# Designing a minibinder against an IclR family regulator

The starting design is a helical minibinder of 88 residues that lays its first and third helices against the last helix of its target, an IclR family transcriptional regulator from Halobacteria.

Target sequence: MTEKANHPIKSLEKTVAIVESLKRLRSATLQTLAADVELHNSTVHNHLSTLREHEYVVKEGDTYRLSLKFLNVGGVLRNDEPLYEAAKPNVDQLAADTGELATLATHERGLAVVLHRAKGESAVDIDTHVGSQVTLHNSALGKAILAHLPDERIEAIIDHRGLPAITENTITDRAELSAELDQIEERGHAFDDEENWRGLRCIGAPILTEAGAVAGAISLSVPKNRIDSDEDREEYVSQIKNVANLIELRLTYS

Starting binder: RRRRDDRDDDERLAFAARVLGRLLKQLDADDDDDNPEARRLAREMLQLLERLRQMRADGGDEEDIAEIRAEFRRLFREFQSASASRSR

Structure prediction before any mutation:
Amino acid sequence: MTEKANHPIKSLEKTVAIVESLKRLRSATLQTLAADVELHNSTVHNHLSTLREHEYVVKEGDTYRLSLKFLNVGGVLRNDEPLYEAAKPNVDQLAADTGELATLATHERGLAVVLHRAKGESAVDIDTHVGSQVTLHNSALGKAILAHLPDERIEAIIDHRGLPAITENTITDRAELSAELDQIEERGHAFDDEENWRGLRCIGAPILTEAGAVAGAISLSVPKNRIDSDEDREEYVSQIKNVANLIELRLTYS
Amino acid sequence: RRRRDDRDDDERLAFAARVLGRLLKQLDADDDDDNPEARRLAREMLQLLERLRQMRADGGDEEDIAEIRAEFRRLFREFQSASASRSR
Repeated sequence: MTEKANHPIKSLEKTVAIVESLKRLRSATLQTLAADVELHNSTVHNHLSTLREHEYVVKEGDTYRLSLKFLNVGGVLRNDEPLYEAAKPNVDQLAADTGELATLATHERGLAVVLHRAKGESAVDIDTHVGSQVTLHNSALGKAILAHLPDERIEAIIDHRGLPAITENTITDRAELSAELDQIEERGHAFDDEENWRGLRCIGAPILTEAGAVAGAISLSVPKNRIDSDEDREEYVSQIKNVANLIELRLTYS
Repeated sequence: RRRRDDRDDDERLAFAARVLGRLLKQLDADDDDDNPEARRLAREMLQLLERLRQMRADGGDEEDIAEIRAEFRRLFREFQSASASRSR
């Protein structure tokens, strides 16, 4: 399952590490960046100079950051996703109607990849963004996707990614996860009771294709205290399932 | 190639009919948030899908099938608009 290069290019590996470090740090001096990636200052400087020449890095005084050129690359990728085009208006409307945070994701290489977020009037402010990659087992969004993958694919993903605990409520046992995924497939939606974020309850619905594959999922993220009864929960479930159905129809006839 | 396209179309029609059935059931059950235009459009689309399935089973004329598909797409655009307006 490891996708390791047979003949890795070591200078490229250093460049990737530097880009990933800048993404994490947002803005950093040469010294801070070199320490973070554990490379000599002169080596990091040469990589930054090359990235700067090609306009992937910007220098502002003594600090460096990633260029908005990465946003251009990401924009092309998102615009090519049929799920994004089909789903965006319905996700926006779901957020407006519920007042909550609605999230749309596809999946790639065993991770959910956020394509769109829409904030309703009362939406929580959590640290996710378009392009965020998250593990599948620990969220309503991810579990909705995982439940509709072939069993062999599910096992391969777990073997590769593991089941890291994000909160004390995260499912970290394979048998427990398998039972949860069976229930999700049967009932048509996923529920996440503080499994990814303390204080939040999330509801997810898969977006399926006519071939039976899962194209992605949508979710609502709600503060725990706004789901006081089973009736409150069922209303969110009804709303998200309807939106998923509309998106499925748009995907089929787009 | 043509046979493959026919199988793909049959799968799309069956899937669309199931999805529309779920949507219509939800629209019929929602007394407080009634959307009669969306309900009417969903019913018309289901009727077109049933006619299309029957015509394909009976070996119907390709031109007639294409006309029904075009009408379905037109109704679907109207349905999307009616559903978005009422989801406020």

On binder helix 1, Phe15 lies against the target's Thr209, Glu210 and Glu248, Val19 against Asn245 and Leu249, and Gln26 by Ser238 and Asn242. Helix 3 brings Phe72, Phe76, Phe79 and Gln80 to the target's Leu246, Leu249, Arg250 and Tyr253.

All structures here are computed, and every binding outcome is a prediction from scoring a modelled interface, with nothing measured. Each trial is compared with the template, the best design so far. Residues numbered up to 88 are the binder's, and higher numbers are the target's.

## The tail and the contact helices

Trial 1 makes Ser87Asn in the binder's tail, and predicted affinity stays about level. Serine only grazes the target's Asp97, and asparagine finds no lasting partner, so little is at stake. The template keeps Ser87.

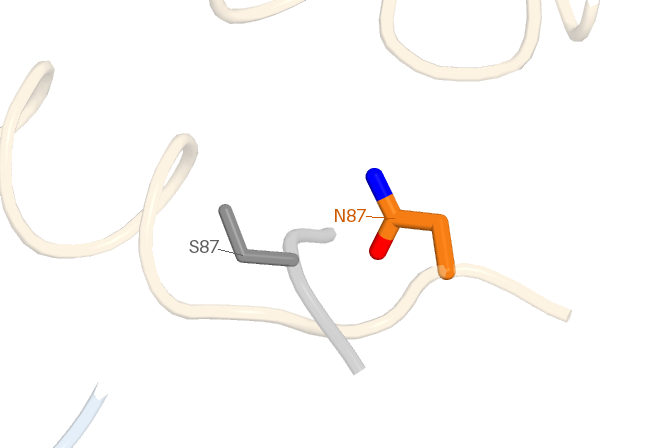
Ser87Asn, with the old binder laid onto the new pose, the old side chain gray and the new one orange; target residues are blue in close-ups, but none is near enough here. The close-ups each come from a single predicted structure, whose polar contacts are dashed; a bond that most other predictions lack is treated as absent in the text.

Trial 2 pairs Gln26Asn in helix 1 with Phe79Leu in helix 3, and the modelled interaction gets stronger. Gln26 hydrogen-bonds to the target's Ser238 and rests against Asn242. The shorter Asn26 bonds to both, and to the Ser238 backbone. Leu79 keeps the contact with Leu246, while Arg22 loses its hydrogen bond to Asn245. The richer bonding at 26 may explain the gain, but the mutations are not tested apart. Both enter the template.

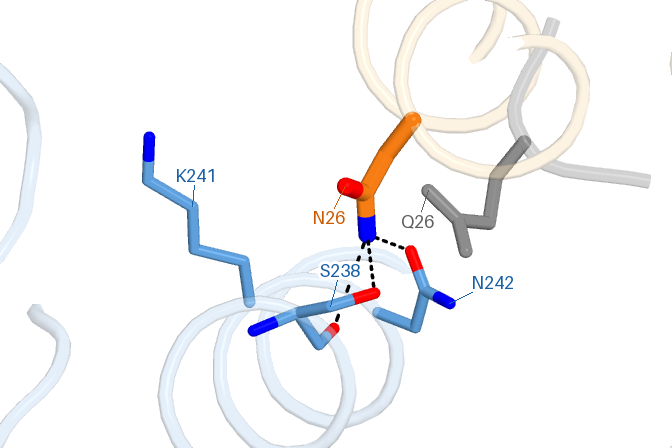
Gln26Asn with the target's Ser238, Lys241 and Asn242.

With Asn26Tyr in trial 3, computed binding goes down. The ring leans on the target's Ser238 and Asn242 without any of asparagine's hydrogen bonds. Arg22 regains its bond to Asn245, but Phe15 leaves Leu208 and Gln80 stops resting against Arg250. This polar patch seems to suit a compact amide, and Asn26 stays.

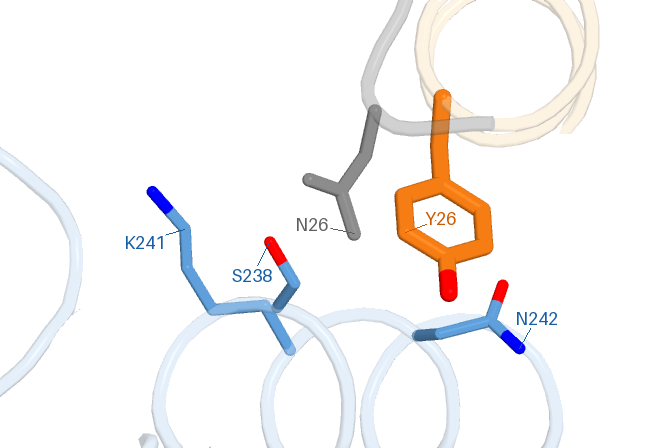
Asn26Tyr with the target's Ser238, Lys241 and Asn242.

## The middle and start of helix 1

Trial 4 introduces Val19Phe, and predicted affinity falls sharply. Valine nestles among the target's Asn245, Glu248 and Leu249. The variant cannot be placed reliably on the target, so its contacts are unknown. A plausible inference is that the ring is too large for the space between the helices. Valine remains.

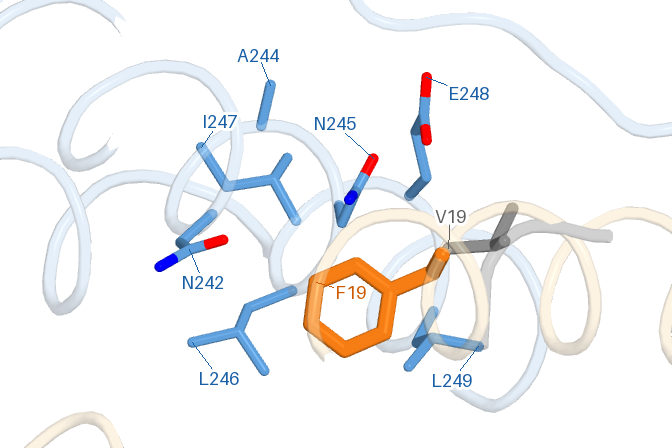
Val19Phe laid onto the earlier pose, with the target's Asn242 and the stretch from Ala244 to Leu249.

Ala16Val, in trial 5, leaves computed binding essentially unchanged. Either small nonpolar side chain sits against the target's Tyr253. Gln80 gains a hydrogen bond to the Leu246 backbone without evident benefit, and the template keeps alanine.

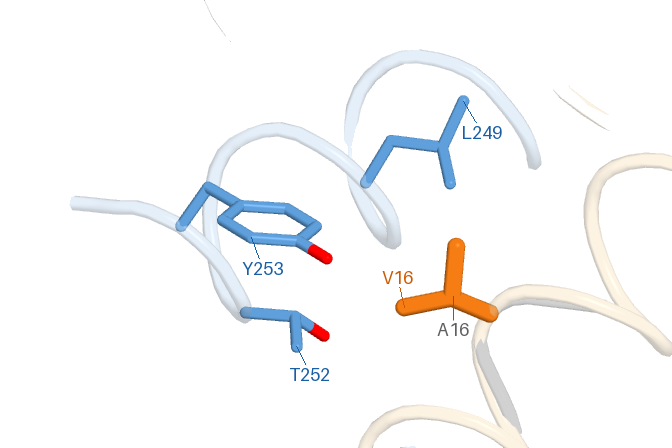
Ala16Val with the target's Leu249, Thr252 and Tyr253.

Trial 6 tests Leu13Trp, and the result is about even by the score. Both residues merely brush the target's Tyr253, and Gln80 stops leaning on Arg250. Extra bulk at this edge apparently finds little surface to cover, and Leu13 is retained.

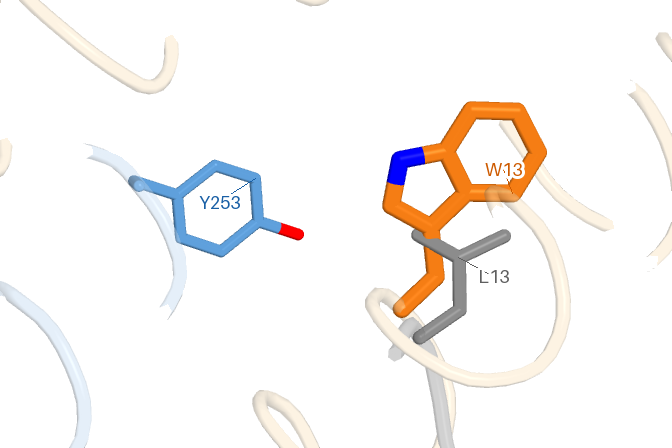
Leu13Trp beside the target's Tyr253.

## The loops and helix 3

In trial 7, the loop mutations Asp34Lys and Ala84Leu together are expected to enhance affinity. Asp34 has no stable partner, whereas the positive Lys34 forms a salt bridge with the target's Glu235. Ala84 only skims Gln93, while leucine reaches Pro89, Asn90 and Gln93. Gln80 also gains a hydrogen bond to the Leu246 backbone. Charge pairing, added surface or both could be responsible, and both mutations carry forward.

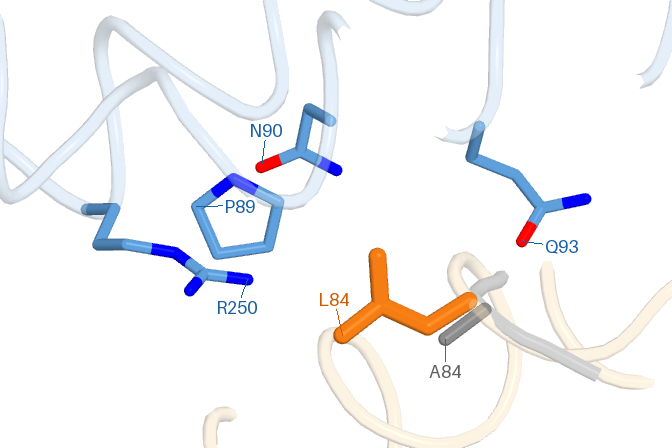
Ala84Leu with the target's Pro89, Asn90, Gln93 and Arg250.

Trial 8 makes Leu79Trp in helix 3, and the modelled interaction gets weaker. Tryptophan adds the target's Leu249 to the existing Leu246 contact. However, the Lys34 salt bridge, the contact of Phe76 with Arg250 and the bond from Gln80 to the Leu246 backbone all disappear. The large ring may shift its neighbours out of place. Leu79 stays.

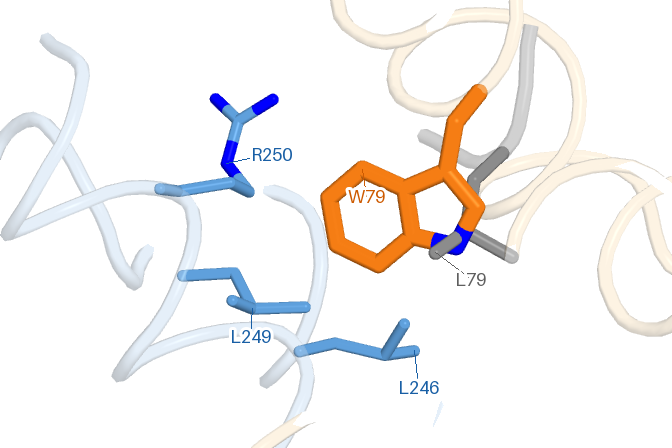
Leu79Trp with the target's Leu246, Leu249 and Arg250.

Predicted affinity rises in trial 9 with Asn35Tyr, in the loop after helix 1. Asparagine makes no persistent contact, and tyrosine only lightly meets the target's Ser238, Gln239 and Asn242. More happens in the tail: Leu84 leaves Asn90 to lie against Asn242 and bond to it through its own backbone, and Ser85 reaches Leu94. Asn26 loses some of its hold on Ser238. The benefit may therefore be indirect, through a reseated tail. Tyr35 joins the template.

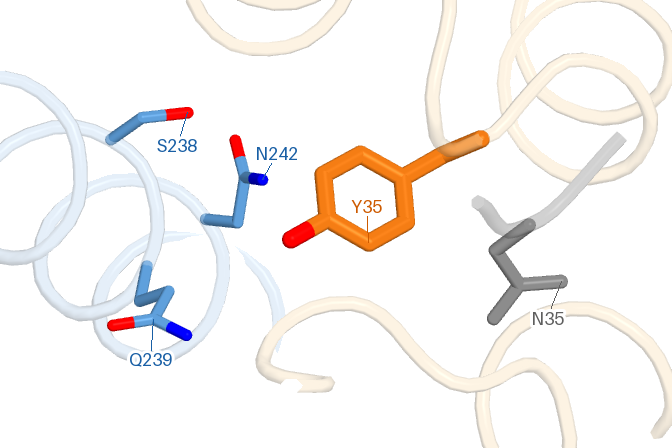
Asn35Tyr with the target's Ser238, Gln239 and Asn242.

## Along helix 1 and the tail

Trial 10 combines Phe15Ile and Leu27Thr, both in helix 1, and computed binding goes down steeply. Phe15 spans the target's Leu208, Thr209, Glu210, Glu248 and Thr252, while isoleucine reaches only Glu210 and Thr252. Position 27 grazes Asn242 either way. Leu23 leaves Asn242, and Asn26 loses its bonds to Asn242 and the Ser238 backbone, although Ser83 and Leu84 gain contacts. Losing the broad ring is a likely cost, but Thr27 may share the blame. Neither is kept.

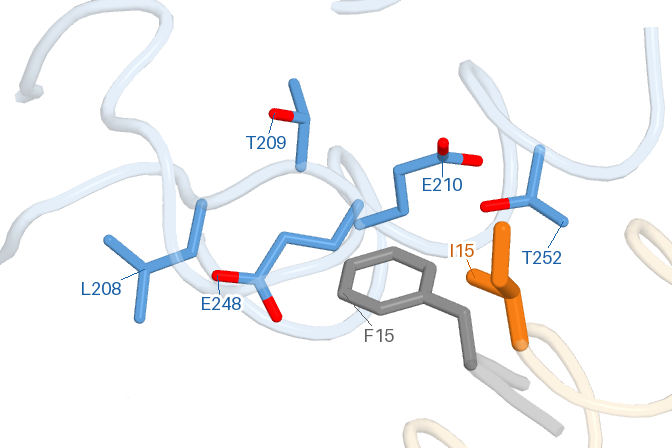
Phe15Ile with the target's Leu208, Thr209, Glu210, Glu248 and Thr252.

Trial 11 brings Arg22Gln in helix 1 and Arg86Lys in the tail, and predicted affinity hardly moves. Position 22 trades a salt bridge with the target's Glu248 for a hydrogen bond to Asn245. The backbone bond of position 86 switches from Gln239 to Asp97, and Gln80 stops resting on Leu246. These polar exchanges may roughly cancel. The template is unchanged.

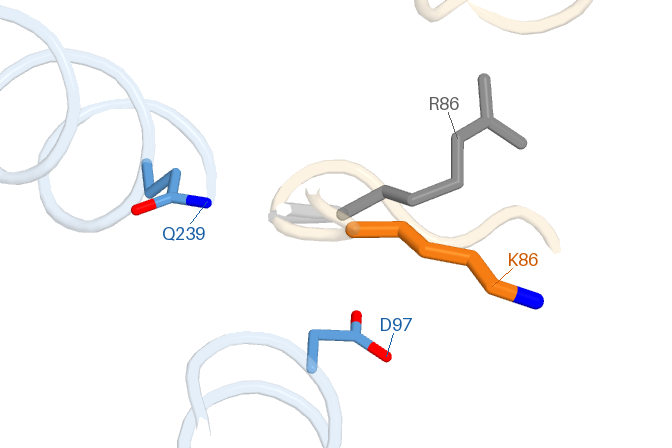
Arg86Lys with the target's Asp97 and Gln239.

The variant in trial 12, Leu23Met in helix 1 with Ser87Asp in the tail, is inferior by the score. Leu23 lies against the target's Asn242 and Asn245, with a backbone bond to the latter. Methionine loses that bond and exchanges Asn242 for Leu246. Ser87 by now bonds to the Asp97 backbone, whereas aspartate makes no lasting contact, perhaps because like charges repel. Gln80 also loses Leu246, and Leu84 its bond to Asn242. Either mutation could be the cause, and both are dropped.

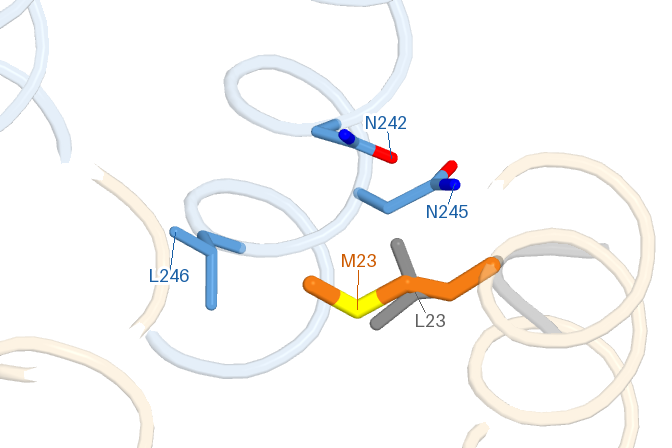
Leu23Met with the target's Asn242, Asn245 and Leu246.

Leu27Arg, in trial 13, is expected to reduce affinity greatly. Leucine only brushes the target's Asn242, and arginine holds nothing consistently. Arg12 gains a salt bridge with Glu210, but hydrogen bonds vanish from Asn26 to the Ser238 backbone, Gln80 to the Leu246 backbone and Leu84 to Asn242. The direct contacts of position 27 cannot explain so large a loss. Leucine may support the binder's own fold, which would also fit the threonine variant. It stays.

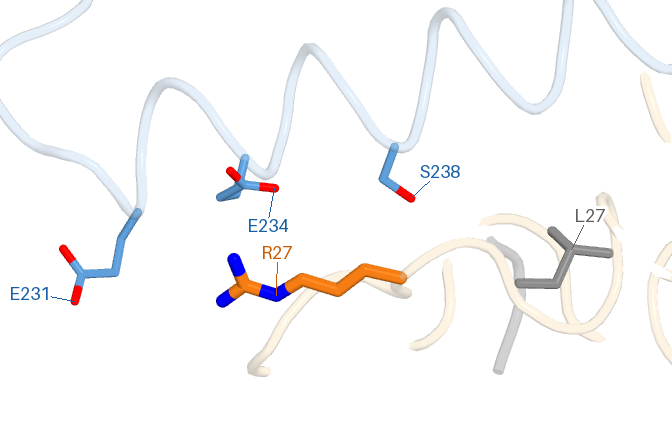
Leu27Arg, with the old binder laid onto the new pose, near the target's Glu231, Glu234 and Ser238.

Trial 14 joins Arg12Tyr to Phe15Leu early in helix 1, and the modelled interaction gets much weaker. Arg12 lies along the target's Thr252, which tyrosine scarcely reaches. Leu15, like isoleucine before it, keeps only Glu210 and Thr252. Arg73 gains Tyr253, but Ala16 loses it, and Gln80 loosens at Leu246 and Arg250. The repeated pattern suggests that position 15 needs its ring, although neither replacement is tested alone. Both mutations are set aside.

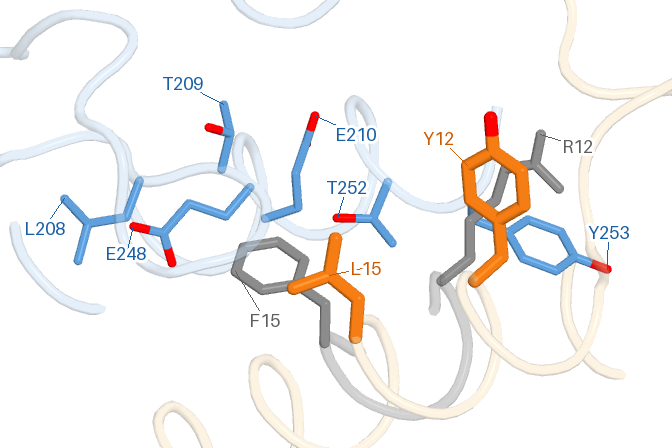
Phe15Leu and Arg12Tyr with the target's Leu208, Thr209, Glu210, Glu248, Thr252 and Tyr253.

## Where helix 3 and helix 1 meet the target's leucines

For trial 15, Gln80Leu in helix 3 accompanies Leu84Ser in the tail, and predicted affinity falls. Gln80 hydrogen-bonds to the target's Asn90, Arg250 and the Leu246 backbone. Leucine's side chain cannot make such bonds and merely rests against Arg250. Ser84 abandons Asn242 and Leu246 for Gln93, and Ser85 loses contacts with Leu94, Asp97 and Gln239. Both lost bonding and lost nonpolar surface may matter. The template keeps Gln80 and Leu84.

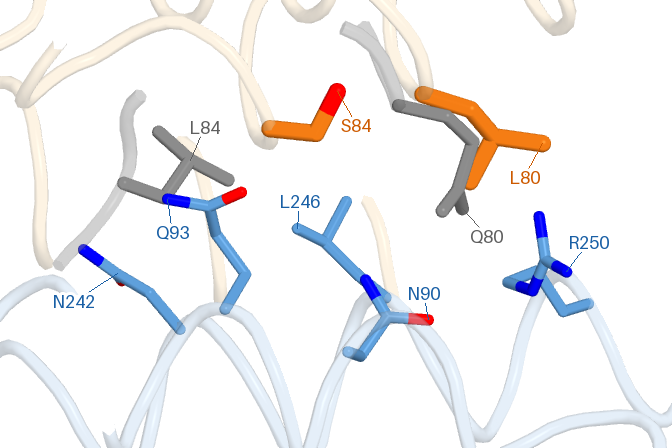
Gln80Leu and Leu84Ser with the target's Asn90, Gln93, Asn242, Leu246 and Arg250.

Trial 16 couples Leu20Trp in helix 1 with Tyr35Gln in the following loop, and the variant is far inferior by the score. Trp20 touches the target's Leu249 just as leucine does, and Gln35 gives up tyrosine's light contacts. Asn26 regains a bond to Ser238, but Gln80 loses Leu246 and its bond to Arg250. Crowding at 20, removal of Tyr35 or both could be responsible. Neither mutation is adopted.

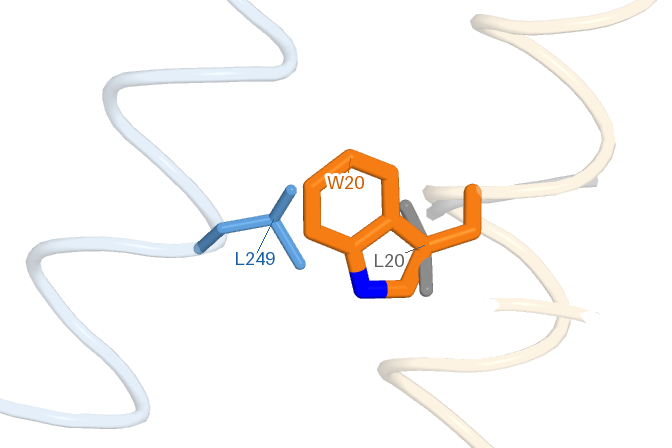
Leu20Trp beside the target's Leu249.

Trial 17 makes Phe76Asn in helix 3, and computed binding goes up. Phenylalanine lies against the target's Leu249 and Arg250, while asparagine only skims Leu249 and Tyr253. Elsewhere, Arg12 gains Tyr253, Asn26 bonds again to Ser238, and Ser83 reaches Gln93. The local contacts do not explain the gain, though a smaller residue may let the rest of the binder settle better. Asn76 enters the template.

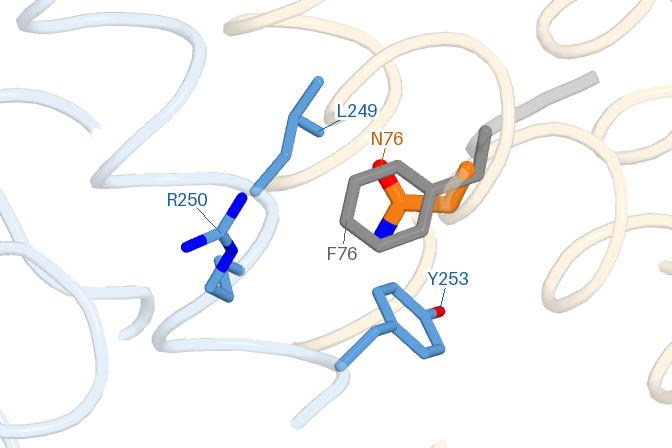
Phe76Asn with the target's Leu249, Arg250 and Tyr253.

## The resulting interface

The best design overall is that of trial 17, carrying Gln26Asn, Asp34Lys, Asn35Tyr, Phe76Asn, Phe79Leu and Ala84Leu. Its predicted affinity is far higher than that of the starting design, and its interface is modelled with confidence.

Final binder: RRRRDDRDDDERLAFAARVLGRLLKNLDADDDDKYPEARRLAREMLQLLERLRQMRADGGDEEDIAEIRAEFRRLNRELQSASLSRSR

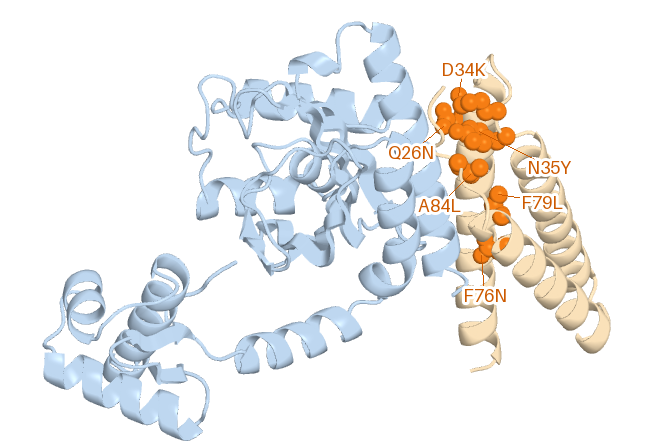
The whole final complex, with the target pale blue, the binder pale orange and the side chains that differ from the start as orange spheres.

## What this target wants

Along binder helix 1, the predictions favor an aromatic Phe15 across the target patch from Leu208 to Glu210, Glu248 and Thr252, and a compact Val19 against Asn245 and Leu249. They favor a small amide at 26 to bond with Ser238 and Asn242. The best design also keeps leucines at 20, 23 and 27, with the clearest evidence for Leu27 despite its slight target contact.

On helix 3, they favor a moderate nonpolar residue at 79 against the target's Leu246, a hydrogen-bonding Gln80 by Leu246 and Arg250, and asparagine over phenylalanine at 76. In the loops, Tyr35 helps on its own, while Lys34 and Leu84 are supported only as a pair. The final tail adds hydrogen bonds to the target's Asp97, Glu235, Gln239 and Asn242.

The substitutions tried at binder positions 13, 16, 22 and 86 make little difference. The predictions argue against large rings at 19, 26 and 79 and against arginine at 27. With less certainty, because those mutations come in pairs, they also disfavor tryptophan at 20, losing the ring at 15 and losing the amide at 80.